Designing a minibinder for a DUF1830 protein

The target is a bacterial DUF1830 domain-containing protein.

Target sequence: MSLGCCSYRNDDDRMVILRCFGSDGFYLERVIFPFEVLNFVAPPEAEVEIWSHSIGSPELVATHPIRELVAPEPAELVNSN

Starting binder: LMRRVREALDAIIEIQQELHRRGEFSSELDDARWELMDAVYDYRKGRISAGELEEVLNYAEEKIEEYKRQN

In silico complex, binder last:
């Protein structure tokens, strides 16, 4: 199983939930605080969902294939072997 | 207060990941987490008091403890 270094930045002034789903049973869920960057690893076929809470219910505000989030820079220690 | 908030959010997230690996889901913990996230936002905007935020935090902490006693 190949995992790639990925990064997502929460550009909002509220917390969001990142959920990442892979086909091999890969699952990651994290809370990202306002304006913070989450560095994580995921398989290349995974998809990331970004969730926020709108009035009275969770709302899916974005989806990203992992290829859009591959980040050789922000996770330098993870990338450096 | 905010230290307890971060700890509660992290605890719920870890529990939900564990449940998901088992093919399970806790709507109570999911709801508590969302309510706590919203309360933090409202508190930071000045829409609710620290006491109101603490009430939501207490509920979330209670649900976390209930889960831990059962597991």
């Amino acid at each position: 199983m190949s995992l790639g270094c990925c990064s997502y930045r929460n550009d909002d002034d509220r917390m969001v939930i990142l959920r990442c789903f892979g086909s091999d049973g890969f699952y990651l869920e994290r809370v990202i605080f306002p304006f913070e960057v989450l560095n994580f690893v995921a398989p290349p076929e995974a998809e990331v969902e970004i969730w926020s809470h709108s009035i009275g219910s969770p709302e899916l505000v974005a989806t990203h294939p992992i290829r859009e989030l591959v980040a050789p820079e922000p996770a330098e220690l993870v990338n450096s072997n | 207060l905010m230290r307890r908030v971060r700890e509660a959010l992290d605890a719920i997230i870890e529990i939900q990941q564990e449940l998901h690996r088992r093919g399970e889901f806790s709507s109570e913990l999911d709801d508590a987490r969302w309510e706590l996230m919203d309360a933090v936002y409202d508190y930071r905007k000045g829409r609710i008091s620290a006491g109101e935020l603490e009430e939501v935090l207490n509920y979330a902490e209670e649900k976390i403890e209930e889960y831990k006693r059962q597991n």

All structures and binding outcomes here are predicted, not measured.

The starting binder serves as the template, the best design so far. D30G, R33P and R44E alter helix 2, where binder Asp30 pairs with target Arg19, binder Arg33 meets target Ile17 and Glu29, and binder Arg44 touches target Pro34. As a result, predicted affinity is essentially neither gained nor lost, and the template stays. Salt bridges to target Arg19 and Glu29 disappear, perhaps offset by removing the repulsion between binder Arg33 and target Arg19.

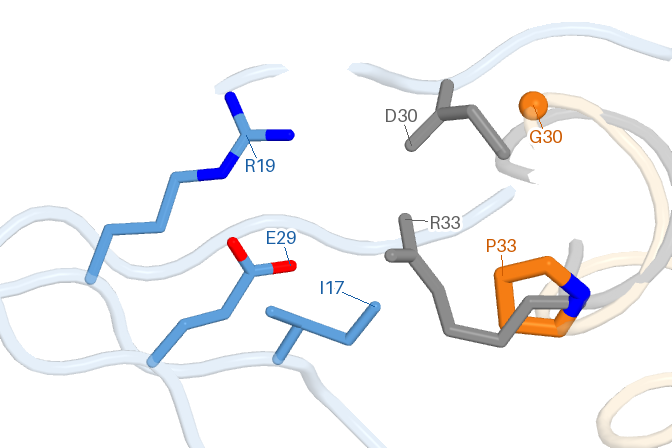
R33P and D30G, old side chains gray and new ones orange, with target Ile17, Arg19 and Glu29 in blue. Throughout, dashed lines are the polar contacts of just the one model drawn; the text goes by what most predictions agree on, which may be fewer bonds.

Q17F and H20Y replace helix 1 residues touching target Tyr27, while K45E replaces the helix 2 partner of target Asp13. The thing to know is that they greatly weaken the modelled interaction. No reliable binding arrangement emerges, possibly because phenylalanine cannot keep glutamine's hydrogen bond to the target backbone and glutamate repels aspartate.

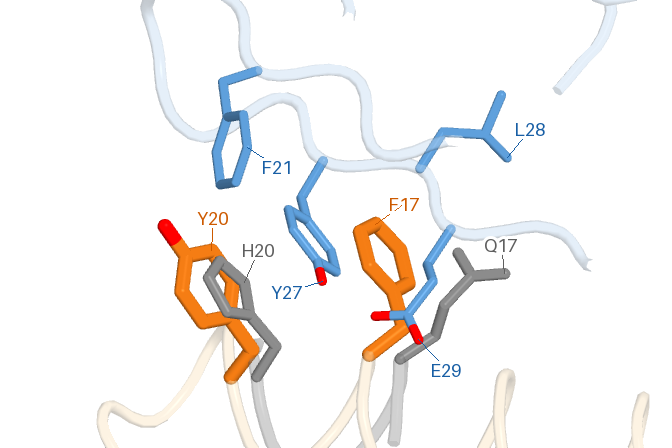
Q17F and H20Y with target Tyr27, Leu28 and Glu29.

W34L replaces the helix 2 tryptophan lying against target Ile17, Trp51, Ser52, His53 and Pro58. It seems unfavorable to predicted binding. The binder's placement becomes uncertain, suggesting that leucine is too small for this broad patch.

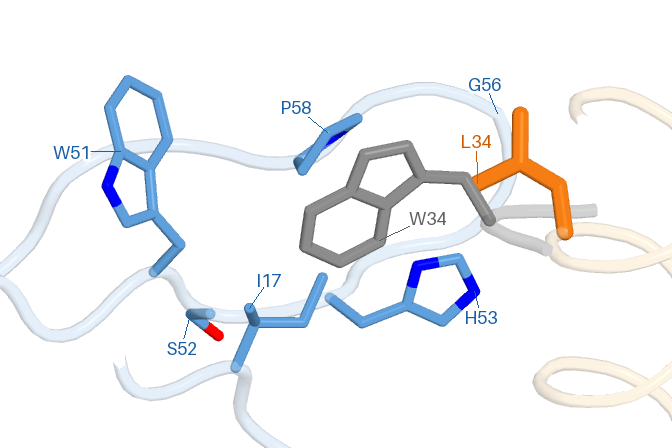
W34L with target Ile17, Trp51, His53 and Pro58.

W34Y changes the same tryptophan, alongside F25Y in a noncontacting loop and R44M beside target Pro34. This mutant is worth a look because it impairs computed binding. Its docking is unresolved; tyrosine's smaller ring system may cover the patch poorly.

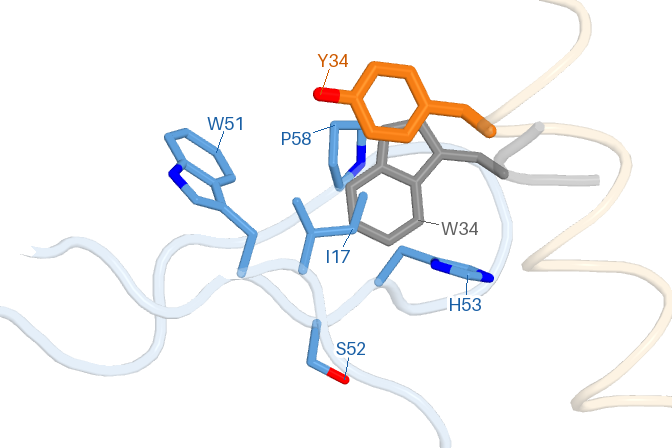
W34Y with target Ile17, Trp51 and His53.

W34Q comes with I13H, at a helix 1 position touching target Glu29 and Val31, and H20V, beside target Tyr27. The mutant is expected to bind far less avidly than the template. It has no dependable placement, plausibly in part because polar glutamine cannot reproduce tryptophan's packing.

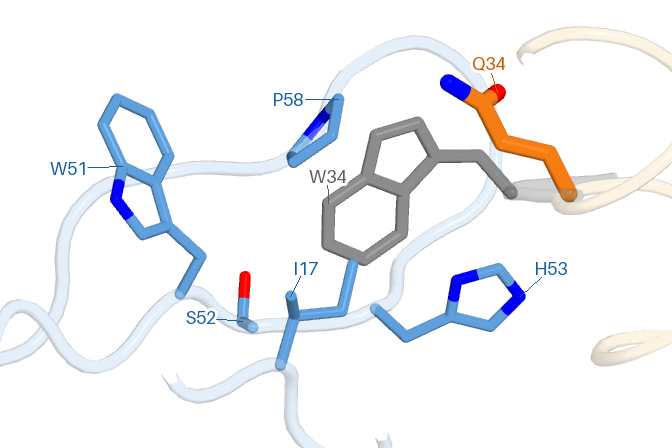
W34Q with target Ile17, Trp51 and Pro58.

I13N, Q17M and R33Q replace residues touching, respectively, target Glu29 and Val31, Tyr27, and Ile17 and Glu29. As a result, considerable predicted affinity is gained, and this mutant becomes the template. Binder Asn13 hydrogen-bonds to target Glu29 and the Val31 backbone, and binder Met17 lies along target Tyr27, Leu28 and Glu29. Binder Gln33 rests on target Ile17 and Val31, while binder Asp10 gains a salt bridge to target Arg30. An amide probably suits the strand's available polar groups better than isoleucine, though no replacement is tested alone.

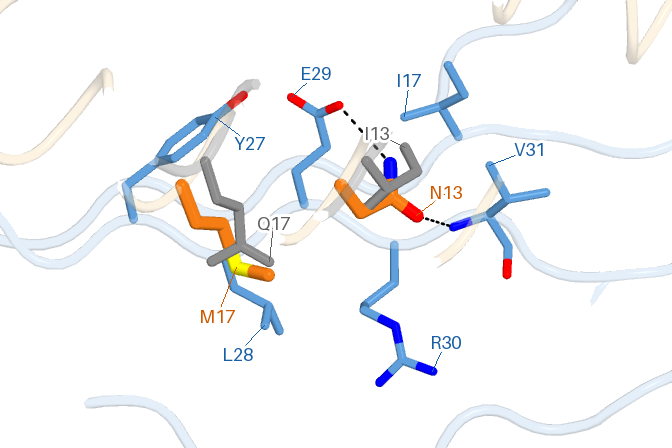
I13N and Q17M with target Tyr27 through Val31.

M17Y and H20F change the residues over target Tyr27, and D38Y changes a helix 2 aspartate that pairs with target Arg14 and touches target His53. The main point is that they sharply weaken the predicted interaction. No clear complex forms in the model, perhaps reflecting crowding and the missing salt bridge.

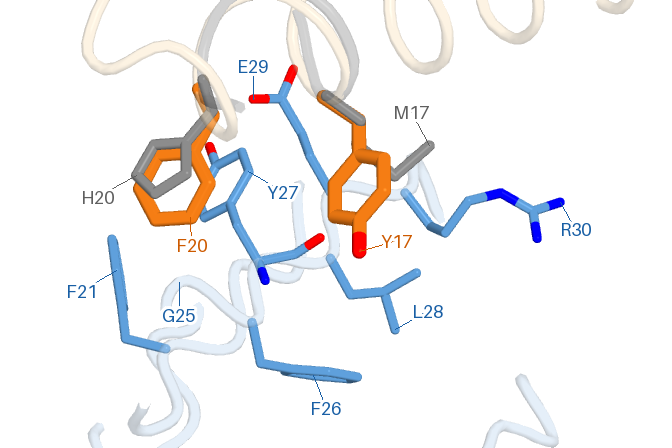
M17Y and H20F overlaid on the template's pose, with target Tyr27, Leu28 and Glu29.

L9F alters helix 1 against target Met15, Val31 and Phe33, while Y41Q and K45R alter helix 2 residues contacting target Asp13. They seem inconsequential for predicted binding and are not kept. Binder Phe9 retains leucine's partners. New hydrogen bonds, including one from binder Gln41 to the target Met15 backbone, may balance lost salt bridges to target Asp13 and Arg30.

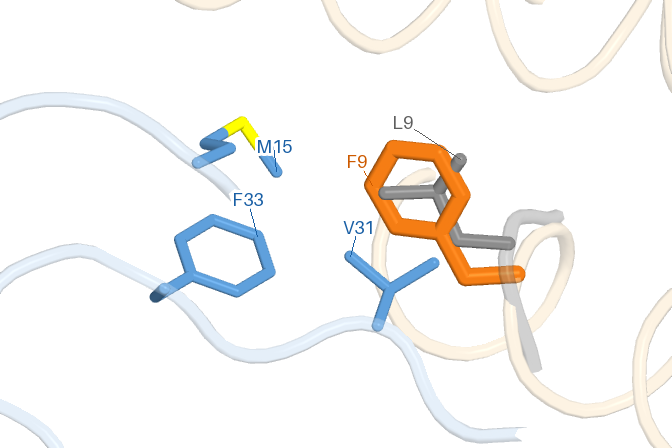
L9F with target Met15, Val31 and Phe33.

R6M replaces a helix 1 arginine contacting target Phe33 and Glu36. In helix 2, M37R replaces a methionine against target Met15, Val16, Ile17 and Val31, and Y41L a tyrosine against target Asp13 and Arg14. The set deserves attention because it severely impairs modelled binding. The binder has no convincing position, and burying arginine's charge in a hydrophobic patch is a likely contributor.

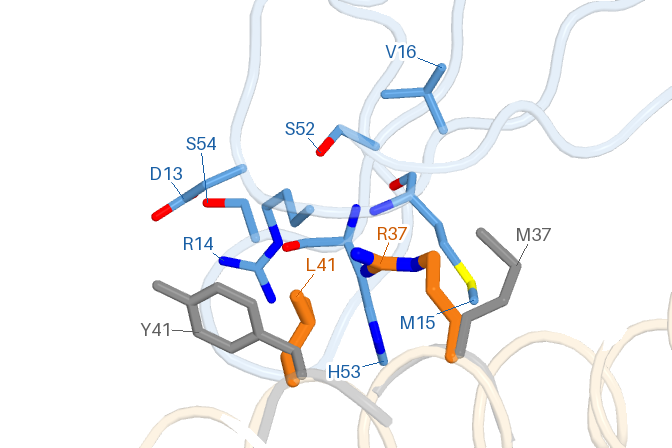
M37R and Y41L overlaid on the template's pose, with target Asp13 through Val16.

R21K changes a helix 1 residue with no lasting target contact. This mutant is predicted to bind about as the template does, and is set aside. Lysine keeps the charge and likewise stays off the target.

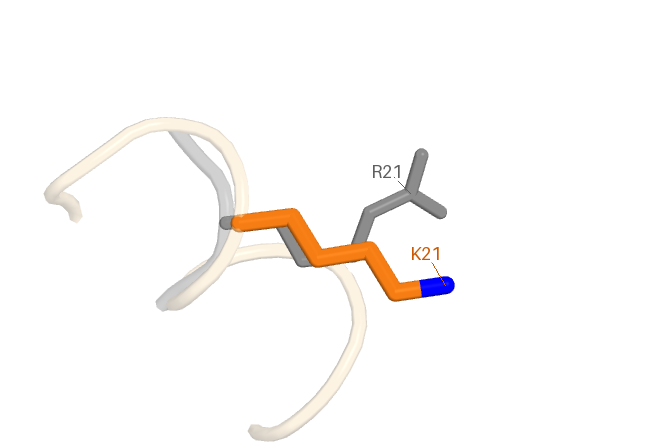
R21K, with no target residue close enough to draw.

Q16E changes helix 1 beside target Glu29, Q33F a contact with target Ile17 and Val31, and Y41R a contact with target Asp13 and Arg14. As a result, much predicted affinity is lost. The docking is uncertain, but both new charges could meet like charges on the target.

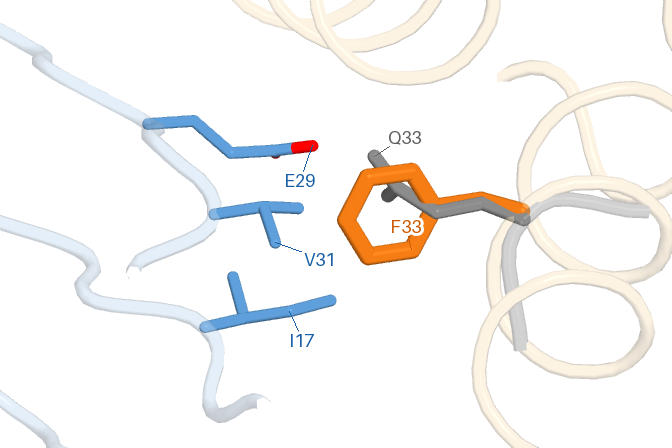
Q33F overlaid on the template's pose, with target Ile17, Glu29 and Val31.

R6K and D38L replace the salt-bridge partners of target Glu36 and Arg14, and Q33I the glutamine on target Ile17 and Val31. What matters is that they greatly weaken the computed interaction. The binder shifts, its Lys6 meeting target Ile55 and Gly56 while its Ile33 and Leu38 disengage. The original salt bridges may help set its orientation.

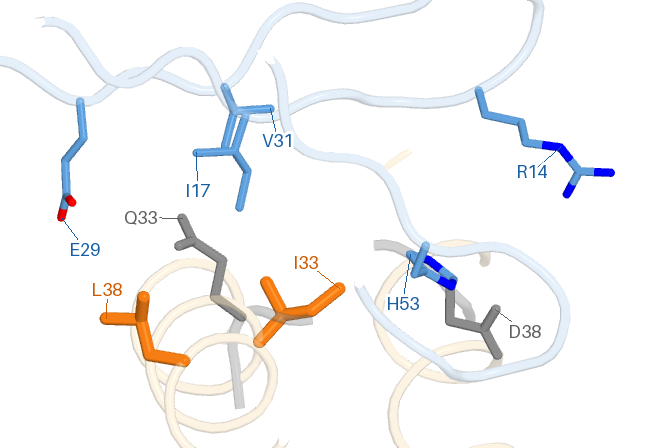
Q33I and D38L with target Arg14, Ile17, Val31 and His53.

M2W replaces a helix 1 residue grazing target Phe33, while D38H and K45Y replace the partners of target Arg14 and Asp13. Placed in the template, they seem unfavorable to predicted binding. Binder Trp2 makes no stable contact, binder His38 only brushes target His53, and binder Tyr45 hydrogen-bonds to target Asp13. The new contacts apparently cannot repay the lost salt bridges.

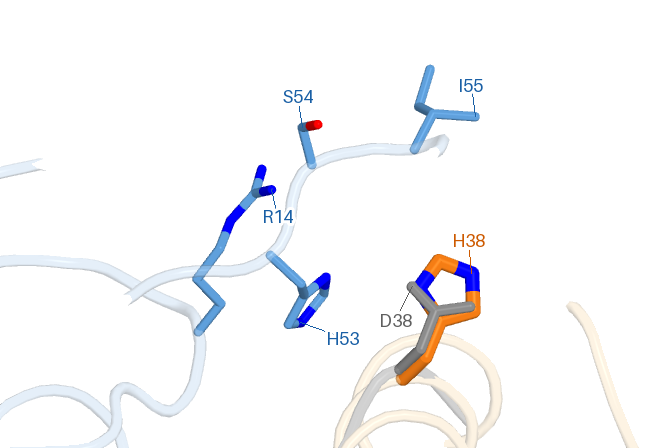
D38H with target Arg14 and His53.

Q16F and M17Q change residues along target Tyr27 to Glu29, and W34F changes the tryptophan against target Trp51 and its neighbors. The mutant merits a look because it strongly impairs predicted binding. Helix 1 keeps touching the strand, but binder Phe34 misses target Trp51 and Ser52, again suggesting that this patch needs the larger ring system.

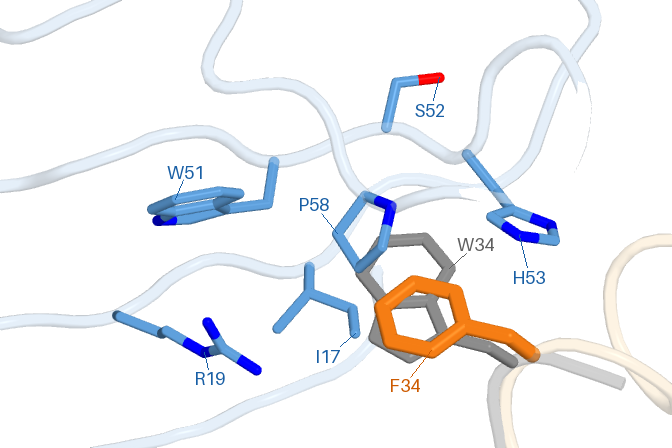
W34F with target Ile17, Trp51, Ser52 and His53.

M2G removes the side chain grazing target Phe33, with R21K and, in helix 3, K68R at noncontacting positions. The mutant is expected to bind more avidly than the template, and takes its place. None of the new residues holds a target contact. Binder Arg44 gains a hydrogen bond to the target Asp13 backbone, but so it does in the weaker M2W-containing mutant, leaving the gain unexplained.

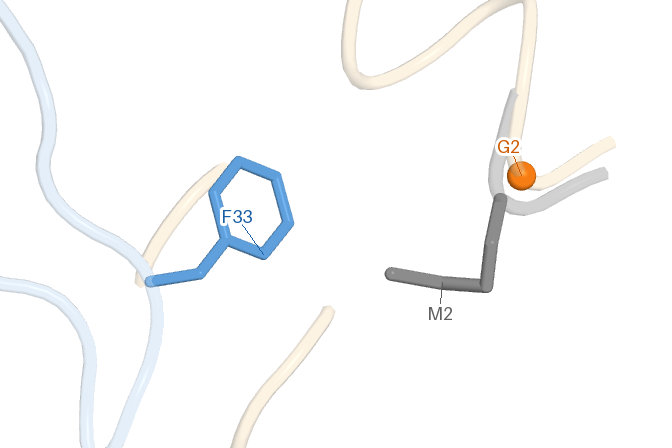
M2G with target Phe33.

N13K and Q16K replace residues contacting target Glu29, and M37Y the methionine on the hydrophobic patch around target Met15. As a result, modelled affinity falls steeply. The binder shifts, and although its Lys16 pairs with target Glu29, its Lys13 loses asparagine's hydrogen bonds and approaches target Arg30. That repulsion and tyrosine's bulk may both displace it.

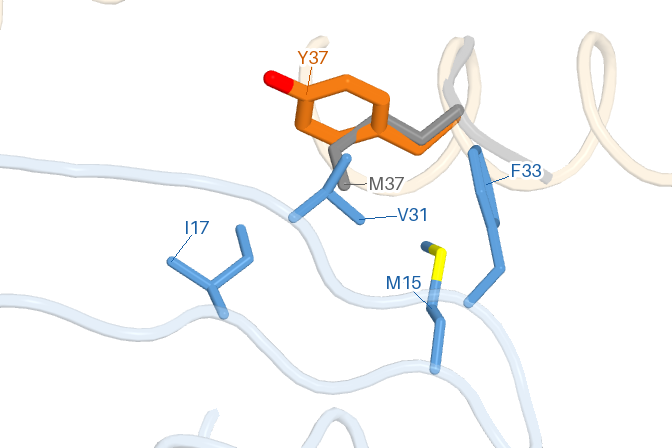
M37Y with target Met15, Ile17 and Val31, the template overlaid on the mutant's pose.

R3M changes a helix 1 arginine that has no persistent target contact. The thing to know is that it strengthens the predicted interaction, so it joins the template. Methionine also stays clear of the target, and binder Asp10 loses its salt bridge to target Arg30; the contacts do not explain the improvement.

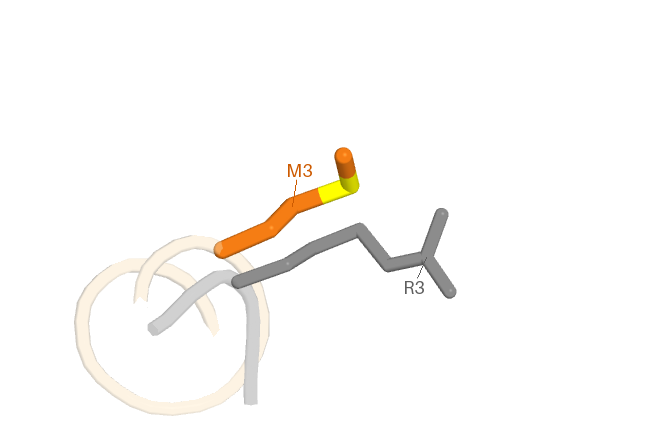
R3M, with no target residue near enough to show.

L9W replaces the leucine against target Met15, Val31 and Phe33. It seems highly unfavorable to predicted binding and is not kept. The binder cannot be placed reliably, probably because a site that accommodates leucine or phenylalanine lacks room for tryptophan.

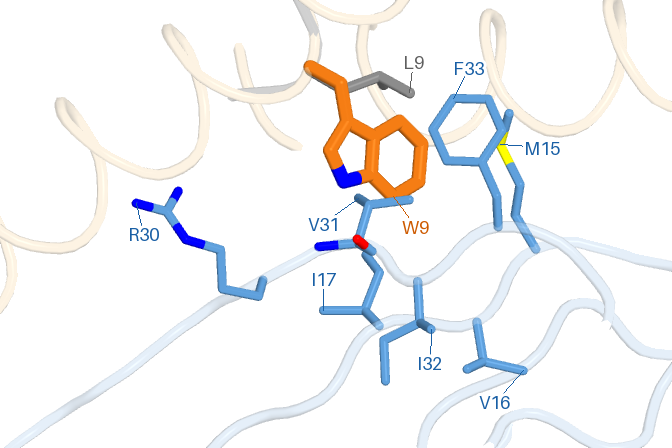
L9W overlaid on the template's pose, with target Met15, Val31 and Phe33.

The best design carries M2G, R3M, I13N, Q17M, R21K, R33Q and K68R. It has a confidently modelled interface and is predicted to bind far better than the starting binder.

Final sequence: LGMRVREALDAINEIQMELHKRGEFSSELDDAQWELMDAVYDYRKGRISAGELEEVLNYAEEKIEEYRRQN

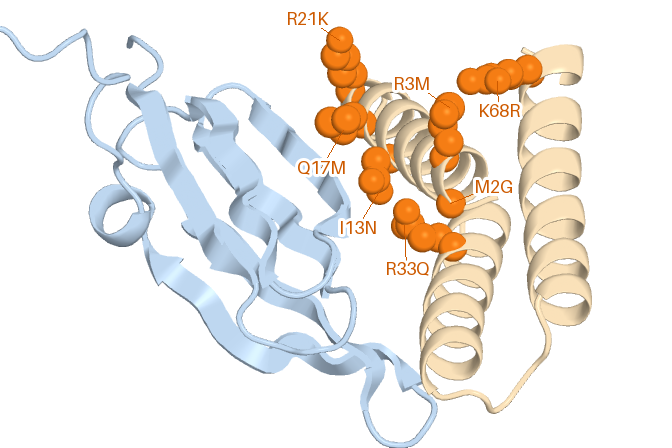
The final complex, target pale blue and binder pale orange, with side chains that differ from the start as orange spheres.

The predictions favor a binder with a hydrophobic center: tryptophan at 34 against target Trp51 and its neighbors, methionine at 37 on target Met15 to Ile17, and leucine or possibly phenylalanine at 9. Along the target strand from Tyr27 to Val31, they favor the combination of a hydrogen-bonding asparagine at 13, a flexible methionine at 17 and a neutral glutamine at 33. Binder Arg6, Asp38 and Lys45 supply polar contacts to target Glu36, His53 and Asp13, and methionine is preferred over arginine at 3 for unclear reasons. The predictions argue against shrinking binder position 34 or putting tryptophan at 9. Less certainly, since these replacements come in groups, they also disfavor aromatic rings at 17, charge or bulk at 37, and like charges facing target Glu29 or Arg30.